Editing a minibinder against ribosomal protein L7ae

The site on the 50S ribosomal protein L7ae from Nitrososphaerota posed a mixed chemical problem. An exposed phenylalanine and proline offered nonpolar surface, but they lay among lysines, an arginine and backbone groups that need polar partners or water. A binder had to cover the former while accommodating the latter. All structures and binding effects here were model predictions, and experiments might show otherwise.

Target sequence: MLKIEKALKEAVAGSKFKCGHKQALQSIKGSKLIVISRSADTTTRRELEQQALSAGVPIYQFDGNSTQLGKLCGKPFRVAVVALKTE

Starting binder, 91 residues: SLMDRARGATPEELADLAREEVRENMPGENIDLDDPEALMAAFIKVIVREAKGGDGDDDDDDSDAVNEAHDLGARIYDDYMDYAKRLAAAS

Predicted complex (target, then binder):
Amino acid sequence: MLKIEKALKEAVAGSKFKCGHKQALQSIKGSKLIVISRSADTTTRRELEQQALSAGVPIYQFDGNSTQLGKLCGKPFRVAVVALKTE
Amino acid sequence: SLMDRARGATPEELADLAREEVRENMPGENIDLDDPEALMAAFIKVIVREAKGGDGDDDDDDSDAVNEAHDLGARIYDDYMDYAKRLAAAS
């Protein structure tokens, strides 16, 4: 199991995450990792990459689409971006 | 539009809007409208279907409207779950 999937599962279990590109942008400074799905559009990806780089927050490119990421987060909607929050 | 109404709603207004829309758009589906998670899951499906302009299981629909519908869903889900917790704590 990859360390990133473990971190995602732990964040979901502790409710230490925000879903959605707008919520992720608002919380980048409080985040330890930004997870971006394959389905994220180019503009959203570039904006998040730029802001995450500026804030020193690493980005992980999730190998699945937004439906799969939403399921991993336990949400009934597609999730293009997840911000994993610092404790 | 439904997205505009949901975007502008307080959590209390969202509860009324969601119940009305789920009743109208998902008749015969046995959805517990008093369960906050079930209500929001159903309501977000209605919002997404309206953004698509029709039905579809096709996850390739990445139009701006559908993407905005899912992103709005993330916010209203969190807002409503927080509101529901506050109501439960008050009783």

The starting binder met the target mainly through helix 4, with help from helix 3 and the loop between them. Each round edited the parent sequence, meaning the best design up to that point. Edits came in pairs, so an outcome belonged to the pair.

Round 1. All told, the I44E and D61E variant was predicted to bind the target far more weakly. Binder I44, in helix 3, had rested against target F77, while loop residue D61 had only grazed target R78. The variant had no reliable pose, so its contacts were unknown. Placing a carboxylate against a nonpolar ring was a plausible cost.

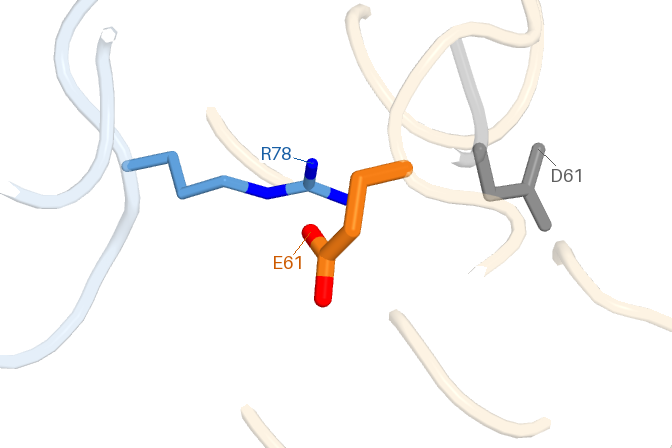
D61E near target R78, with the variant laid onto the earlier pose and the old side chain gray, the new one orange and target residues blue. Only one of the repeated predictions is pictured each time, with dashes for its possible hydrogen bonds; the description keeps to bonds found in a majority of the models.

Round 2. The binder carrying H70L and D78N, both in helix 4, fell far below the parent sequence in predicted binding. Binder H70 had touched target F77 and R78 and hydrogen-bonded to the R78 backbone; leucine, with no polar side-chain atoms, kept only the R78 packing. Neutral N78 lost the aspartate's salt bridge with target K75 and its hydrogen bond to target Q23. These polar losses probably accounted for the drop.

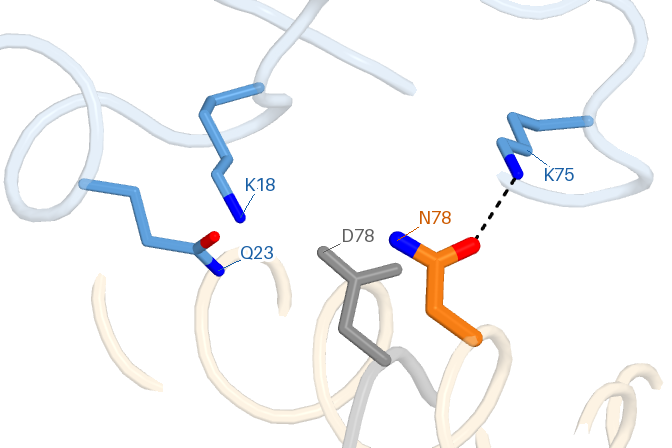
D78N with target K18, Q23 and K75.

Round 3. After G73A and R75T, predicted affinity was higher. Both helix 4 positions had made only marginal contact. Now the A73 methyl lay against target F77 and T75 against target Q23, although binder D71 stopped packing against target K22. Alanine favors a helix more than glycine does, and removing arginine reduced positive charge near a basic surface; either might have helped. This variant became the parent sequence.

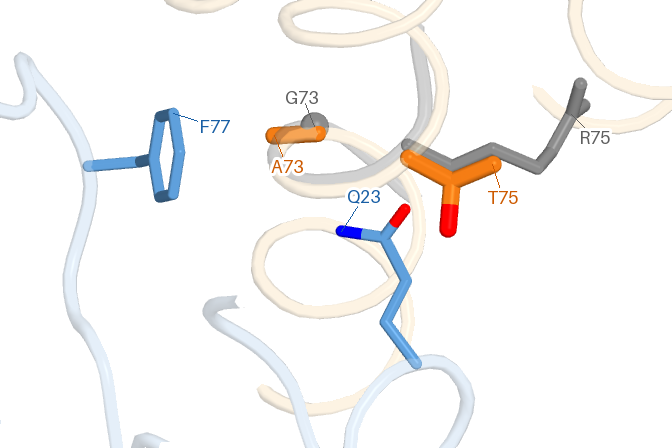
R75T and G73A with target Q23 and F77.

Round 4. Overall, the A73V and A74Y variant was expected to bind much more weakly, and no dependable pose emerged. Both helix 4 alanines had contacted target F77, and A74 had also touched target C19 and made a backbone hydrogen bond to target Q23. So close an approach probably left little room for a branched valine or a tyrosine ring.

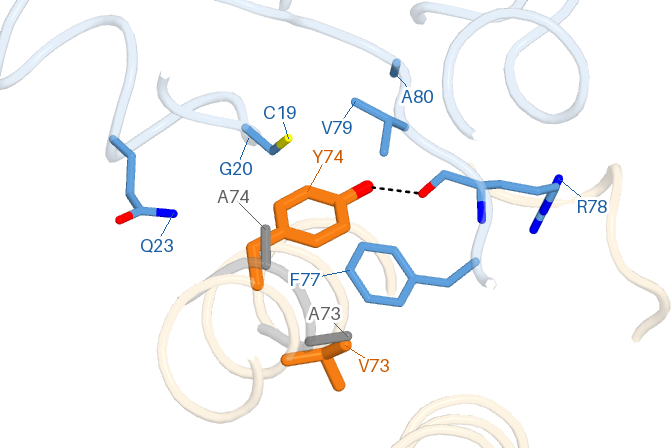
A74Y and A73V with target residues including C19, Q23 and F77.

Round 5. With A74E and D78E, the binder greatly underperformed the parent sequence in modelled binding and could not be placed with confidence. Glutamate at binder position 74 would have brought bulk and charge into the close contact with target C19 and F77. At position 78 it kept the charge but lengthened the side chain that had reached target Q23 and K75.

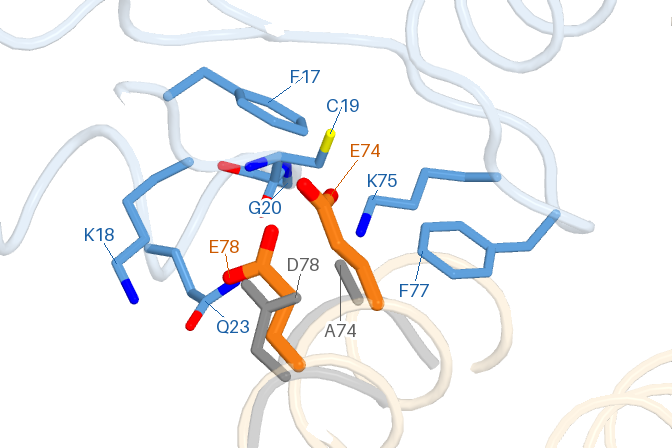
A74E and D78E laid onto the earlier pose, with target residues including C19, Q23, K75 and F77.

Round 6. Following Y77W and D78Y, computed affinity was much lower. In helix 4, W77 covered target K75, P76 and F77 as tyrosine had. Binder Y78 touched target K18, C19 and Q23 and hydrogen-bonded to the C19 backbone, but the salt bridge was gone. Binder T75 gained a hydrogen bond to target Q23, while D71 lost target G20 and the H21 backbone. The new contacts apparently did not repay these losses.

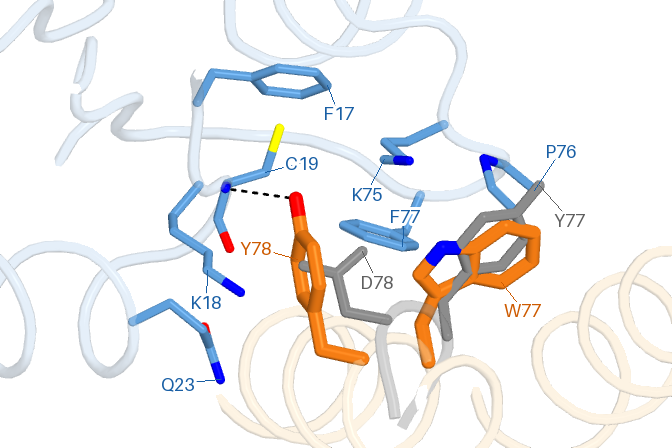
D78Y and Y77W with target residues including K18, C19, Q23, K75, P76 and F77.

Round 7. On balance, the T75F and D78E variant was predicted to bind far more weakly, and its placement was uncertain. Binder T75 had lain against the polar target Q23, to which D78 also hydrogen-bonded. A phenyl ring and a longer acid might have crowded that shared partner.

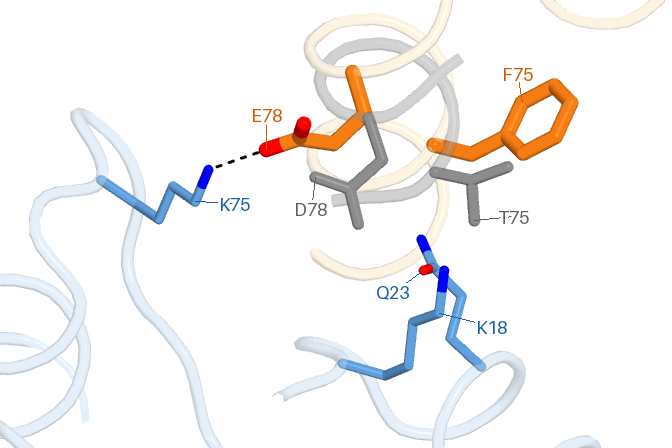
D78E and T75F with target K18, Q23 and K75.

Round 8. The design bearing H70Y and D78E trailed the parent sequence in predicted binding. Binder Y70 still contacted target F77 and R78 but lacked histidine's backbone hydrogen bond. E78 kept the bond to target Q23 and moved its salt bridge from target K75 to K18. Binder R7 also came near the like-charged target K22. Since D78E allowed a pose here, its partner edits probably contributed to the steeper falls in rounds 5 and 7.

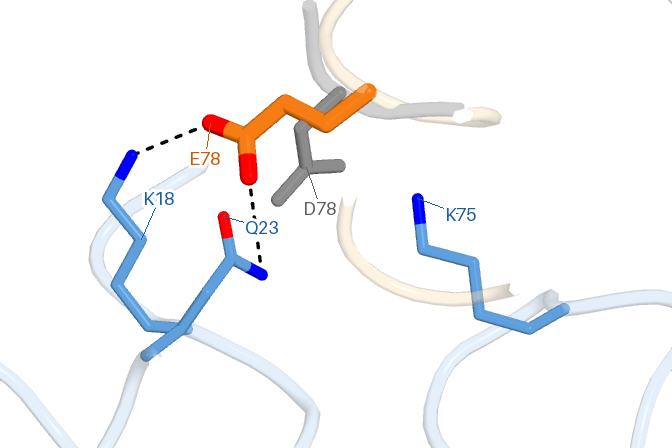
D78E with target K18, Q23 and K75.

Round 9. After H70Q and D78Y, modelled affinity was far lower, with no trustworthy pose. Glutamine can form hydrogen bonds but lacks the flat ring that binder H70 had set against target F77 and R78. Tyrosine again removed the charge that had paired with target K75. Either change could have loosened helix 4 from the site.

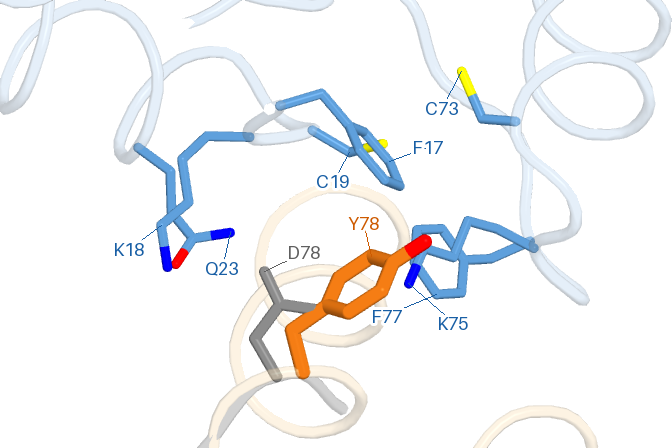
D78Y laid onto the earlier pose, with target residues including K18, Q23 and K75.

Round 10. Taken together, A41V and V66Q weakened predicted binding. Binder V41, in helix 3, touched target P76 as alanine had, and Q66, in helix 4, was as marginal to target R78 as valine had been. Binder D71 gained a hydrogen bond to target H21, while T75 lost target Q23. These small shifts did not clearly explain the decline.

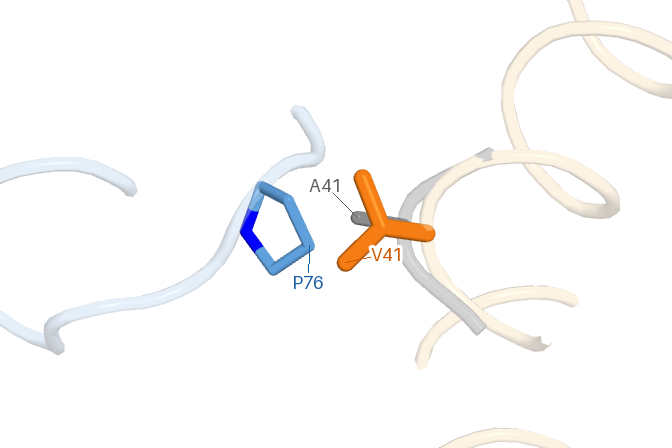
A41V with target P76.

Round 11. The binder carrying E24R and Y77W outperformed the parent sequence in predicted binding. Position 24, in helix 2, had no persistent target contact with either residue. Binder W77 kept tyrosine's partners, target K75, P76 and F77, and T75 lost contact with target Q23. The broader indole might have covered this patch better, but the contacts did not settle which edit helped. This variant became the parent sequence; in its model, binder D61 formed a salt bridge with target R78, and D78 paired with target K18.

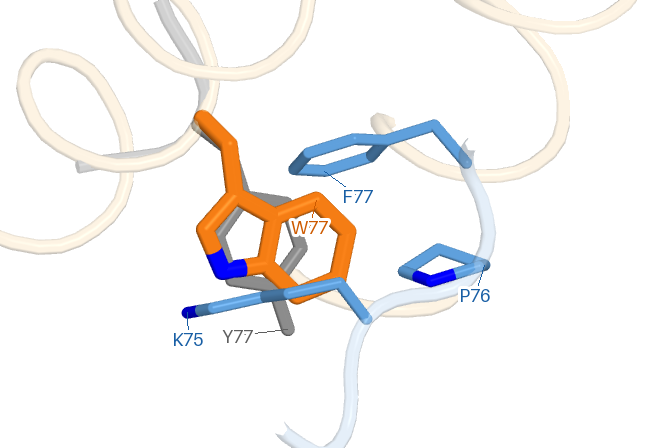
Y77W with target K75, P76 and F77.

Round 12. After H70R and A73G, expected affinity was much lower. Binder R70 put a positive charge beside target R78 and lost both the backbone hydrogen bond and the contact with target F77. Glycine removed the methyl that had touched F77, and binder A74 lost its bond to target Q23. Repulsion and a less covered ring were the likely costs.

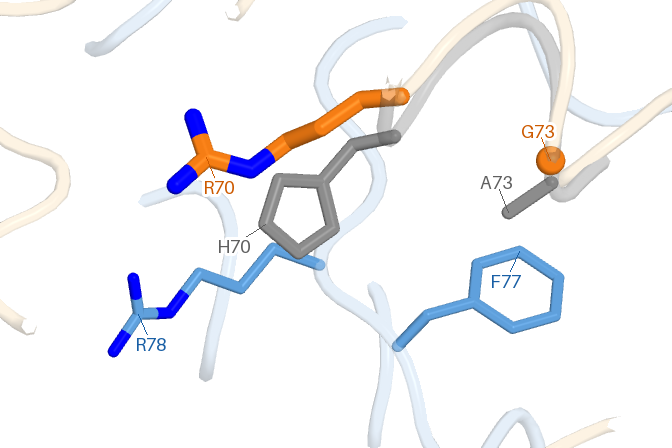
H70R and A73G with target F77 and R78.

Round 13. All told, the D61T and H70T variant was computed to bind far more weakly. Binder D61 had held target R78 through a salt bridge, packing and a backbone hydrogen bond, whereas T61 hardly reached it. T70 only brushed target F77 and R78. Short, neutral threonines seemed unable to hold the arginine from either position.

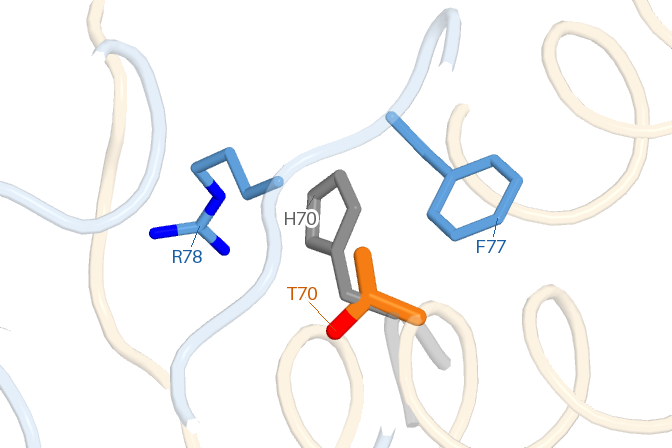
H70T with target F77 and R78.

Round 14. The binder with D71Y and D78S fell well short of the parent sequence in predicted binding and gave no reliable pose. Binder D71, in helix 4, had nestled against target G20 and H21 and hydrogen-bonded to the backbone of H21 and K22. A carboxylate suits such exposed amides at the start of a target helix, and tyrosine probably could not substitute. Serine also removed the charge facing target K18.

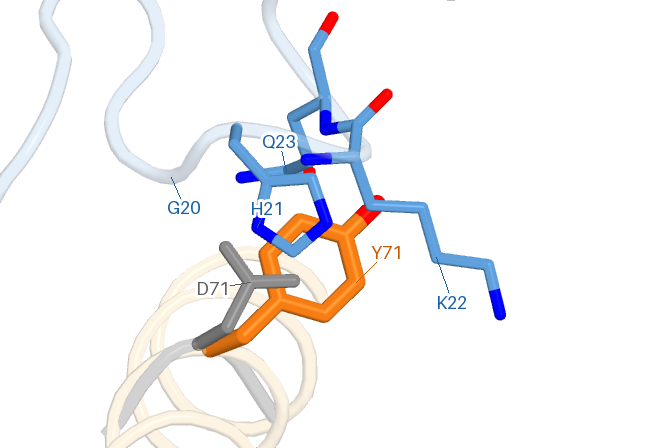
D71Y laid onto the earlier pose, with target G20, H21, K22 and Q23.

Round 15. With D71F and A73V, predicted affinity dropped sharply, and the binder's position was unresolved. Phenylalanine had no acceptor to offer the backbone of target H21 and K22. Valine might have crowded target F77, although here, as in round 4, it came with another disruptive edit.

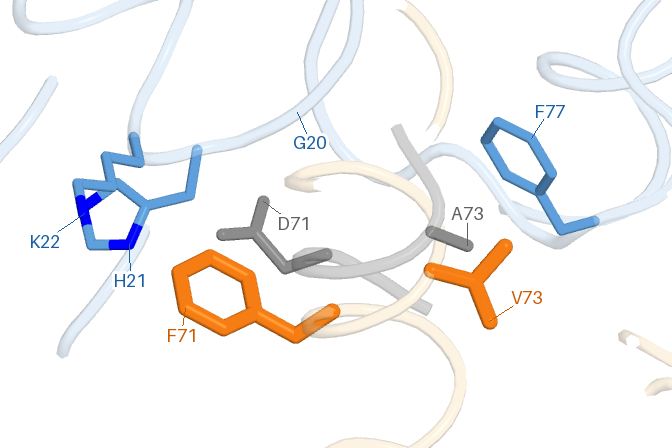
D71F and A73V with target G20, H21, K22 and F77.

Round 16. Overall, the D71E and W77Y variant was modelled as binding much more weakly. Binder E71 kept target G20 and H21 but lost the bond to the K22 backbone, and Y77 retained tryptophan's partners. Binder A74 lost its bond to target Q23, and D78 its salt bridge with target K18. The longer acid might have unsettled helix 4, though reversing Y77W could also have contributed.

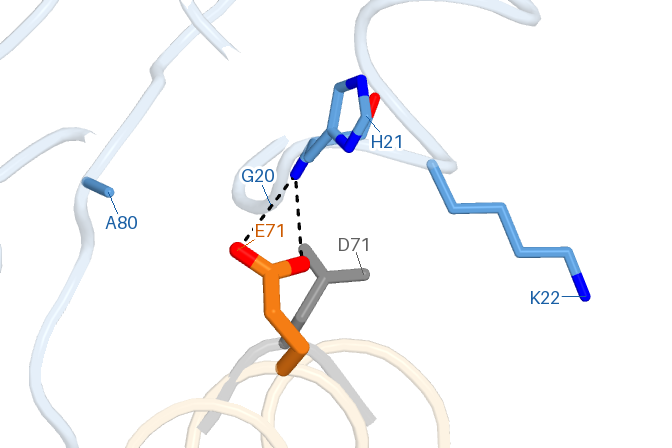
D71E with target G20, H21, K22 and A80.

Round 17. The design carrying I44A and D71F greatly underperformed the parent sequence in computed binding, and its pose shifted. Binder A44 still touched target F77, but F71 had no lasting contact. Binder E37, K45 and N67 picked up target K75, P76 and R78, respectively, while A74 lost target C19 and Q23, and W77 lost target P76. Removing the aspartate's backbone bonds probably let the binder slip.

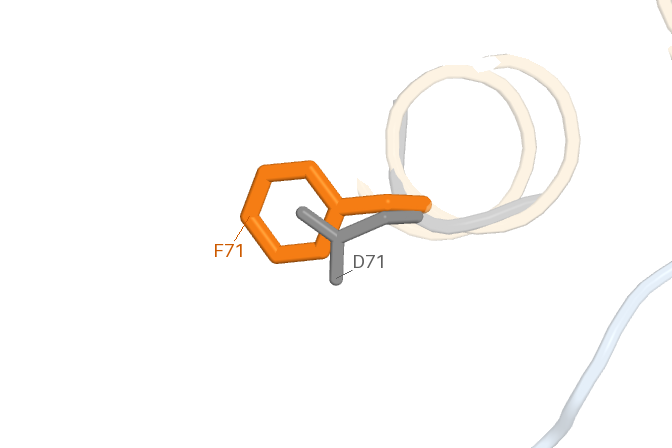
D71F with the old binder laid onto the new pose, where no target residue was close enough to draw.

Round 18. After I44E and D61I, predicted affinity was far lower, and no convincing pose was found. The pair put a charge where binder I44 had met the ring of target F77, and a hydrocarbon where D61 had paired with target R78. Both looked like chemical mismatches.

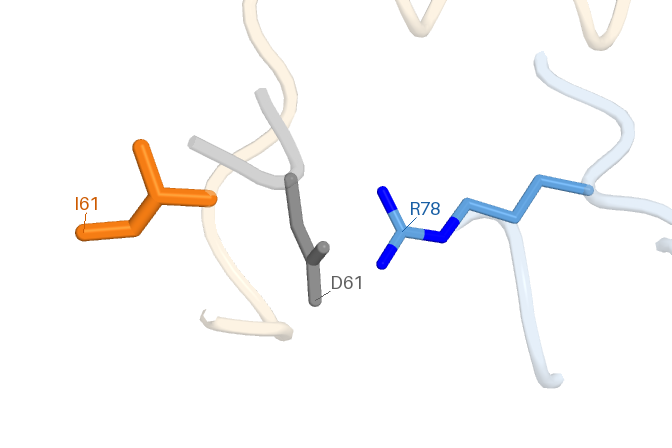
D61I laid onto the earlier pose, with target R78.

Round 19. Together, I44F and D78E were predicted to weaken binding greatly. Binder F44 still contacted target F77, and E78 kept the salt bridge with target K18 but lost the hydrogen bond to target Q23. That loss alone seemed small for such a fall; the bulkier F44 might have fitted poorly, but the contacts did not show it.

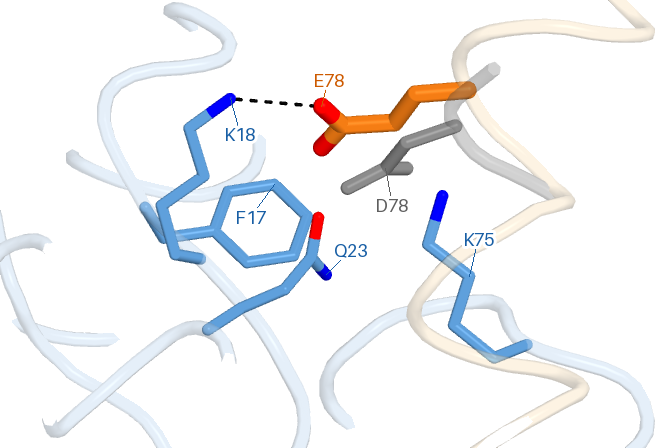
D78E with target F17, K18, Q23 and K75.

The best design overall came from round 11 and carried E24R, G73A, R75T and Y77W. It was predicted to bind better than the starting binder, with a confidently modelled interface.

Final binder: SLMDRARGATPEELADLAREEVRRNMPGENIDLDDPEALMAAFIKVIVREAKGGDGDDDDDDSDAVNEAHDLAATIWDDYMDYAKRLAAAS

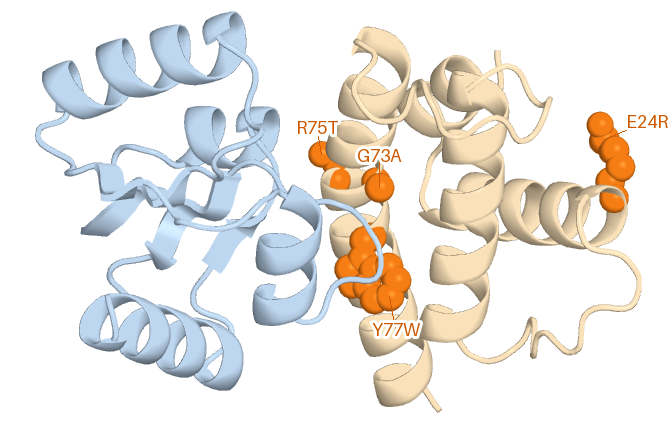
The whole final complex, with the target pale blue, the binder pale orange and side chains that differ from the start as orange spheres.

For this target, the predictions favored close nonpolar packing around target P76 and F77, bordered by precisely placed polar groups. The packing came from binder I44, small alanines at 41, 73 and 74, and a large aromatic at 77, tryptophan in the best design. Binder H70 combined ring contact with a hydrogen bond to the target R78 backbone. Short acids served the border: binder D71 at the backbone of target H21 and K22, D78 at target Q23 and a neighboring lysine, and D61 and D62 at target R78. The predictions disfavored pairs that put charge against target F77 or positive charge beside target R78, enlarged the binder's alanines, replaced H70, or lengthened or neutralized aspartates 61, 71 and 78. Because no edit was tried alone, these single-position preferences remained inferences.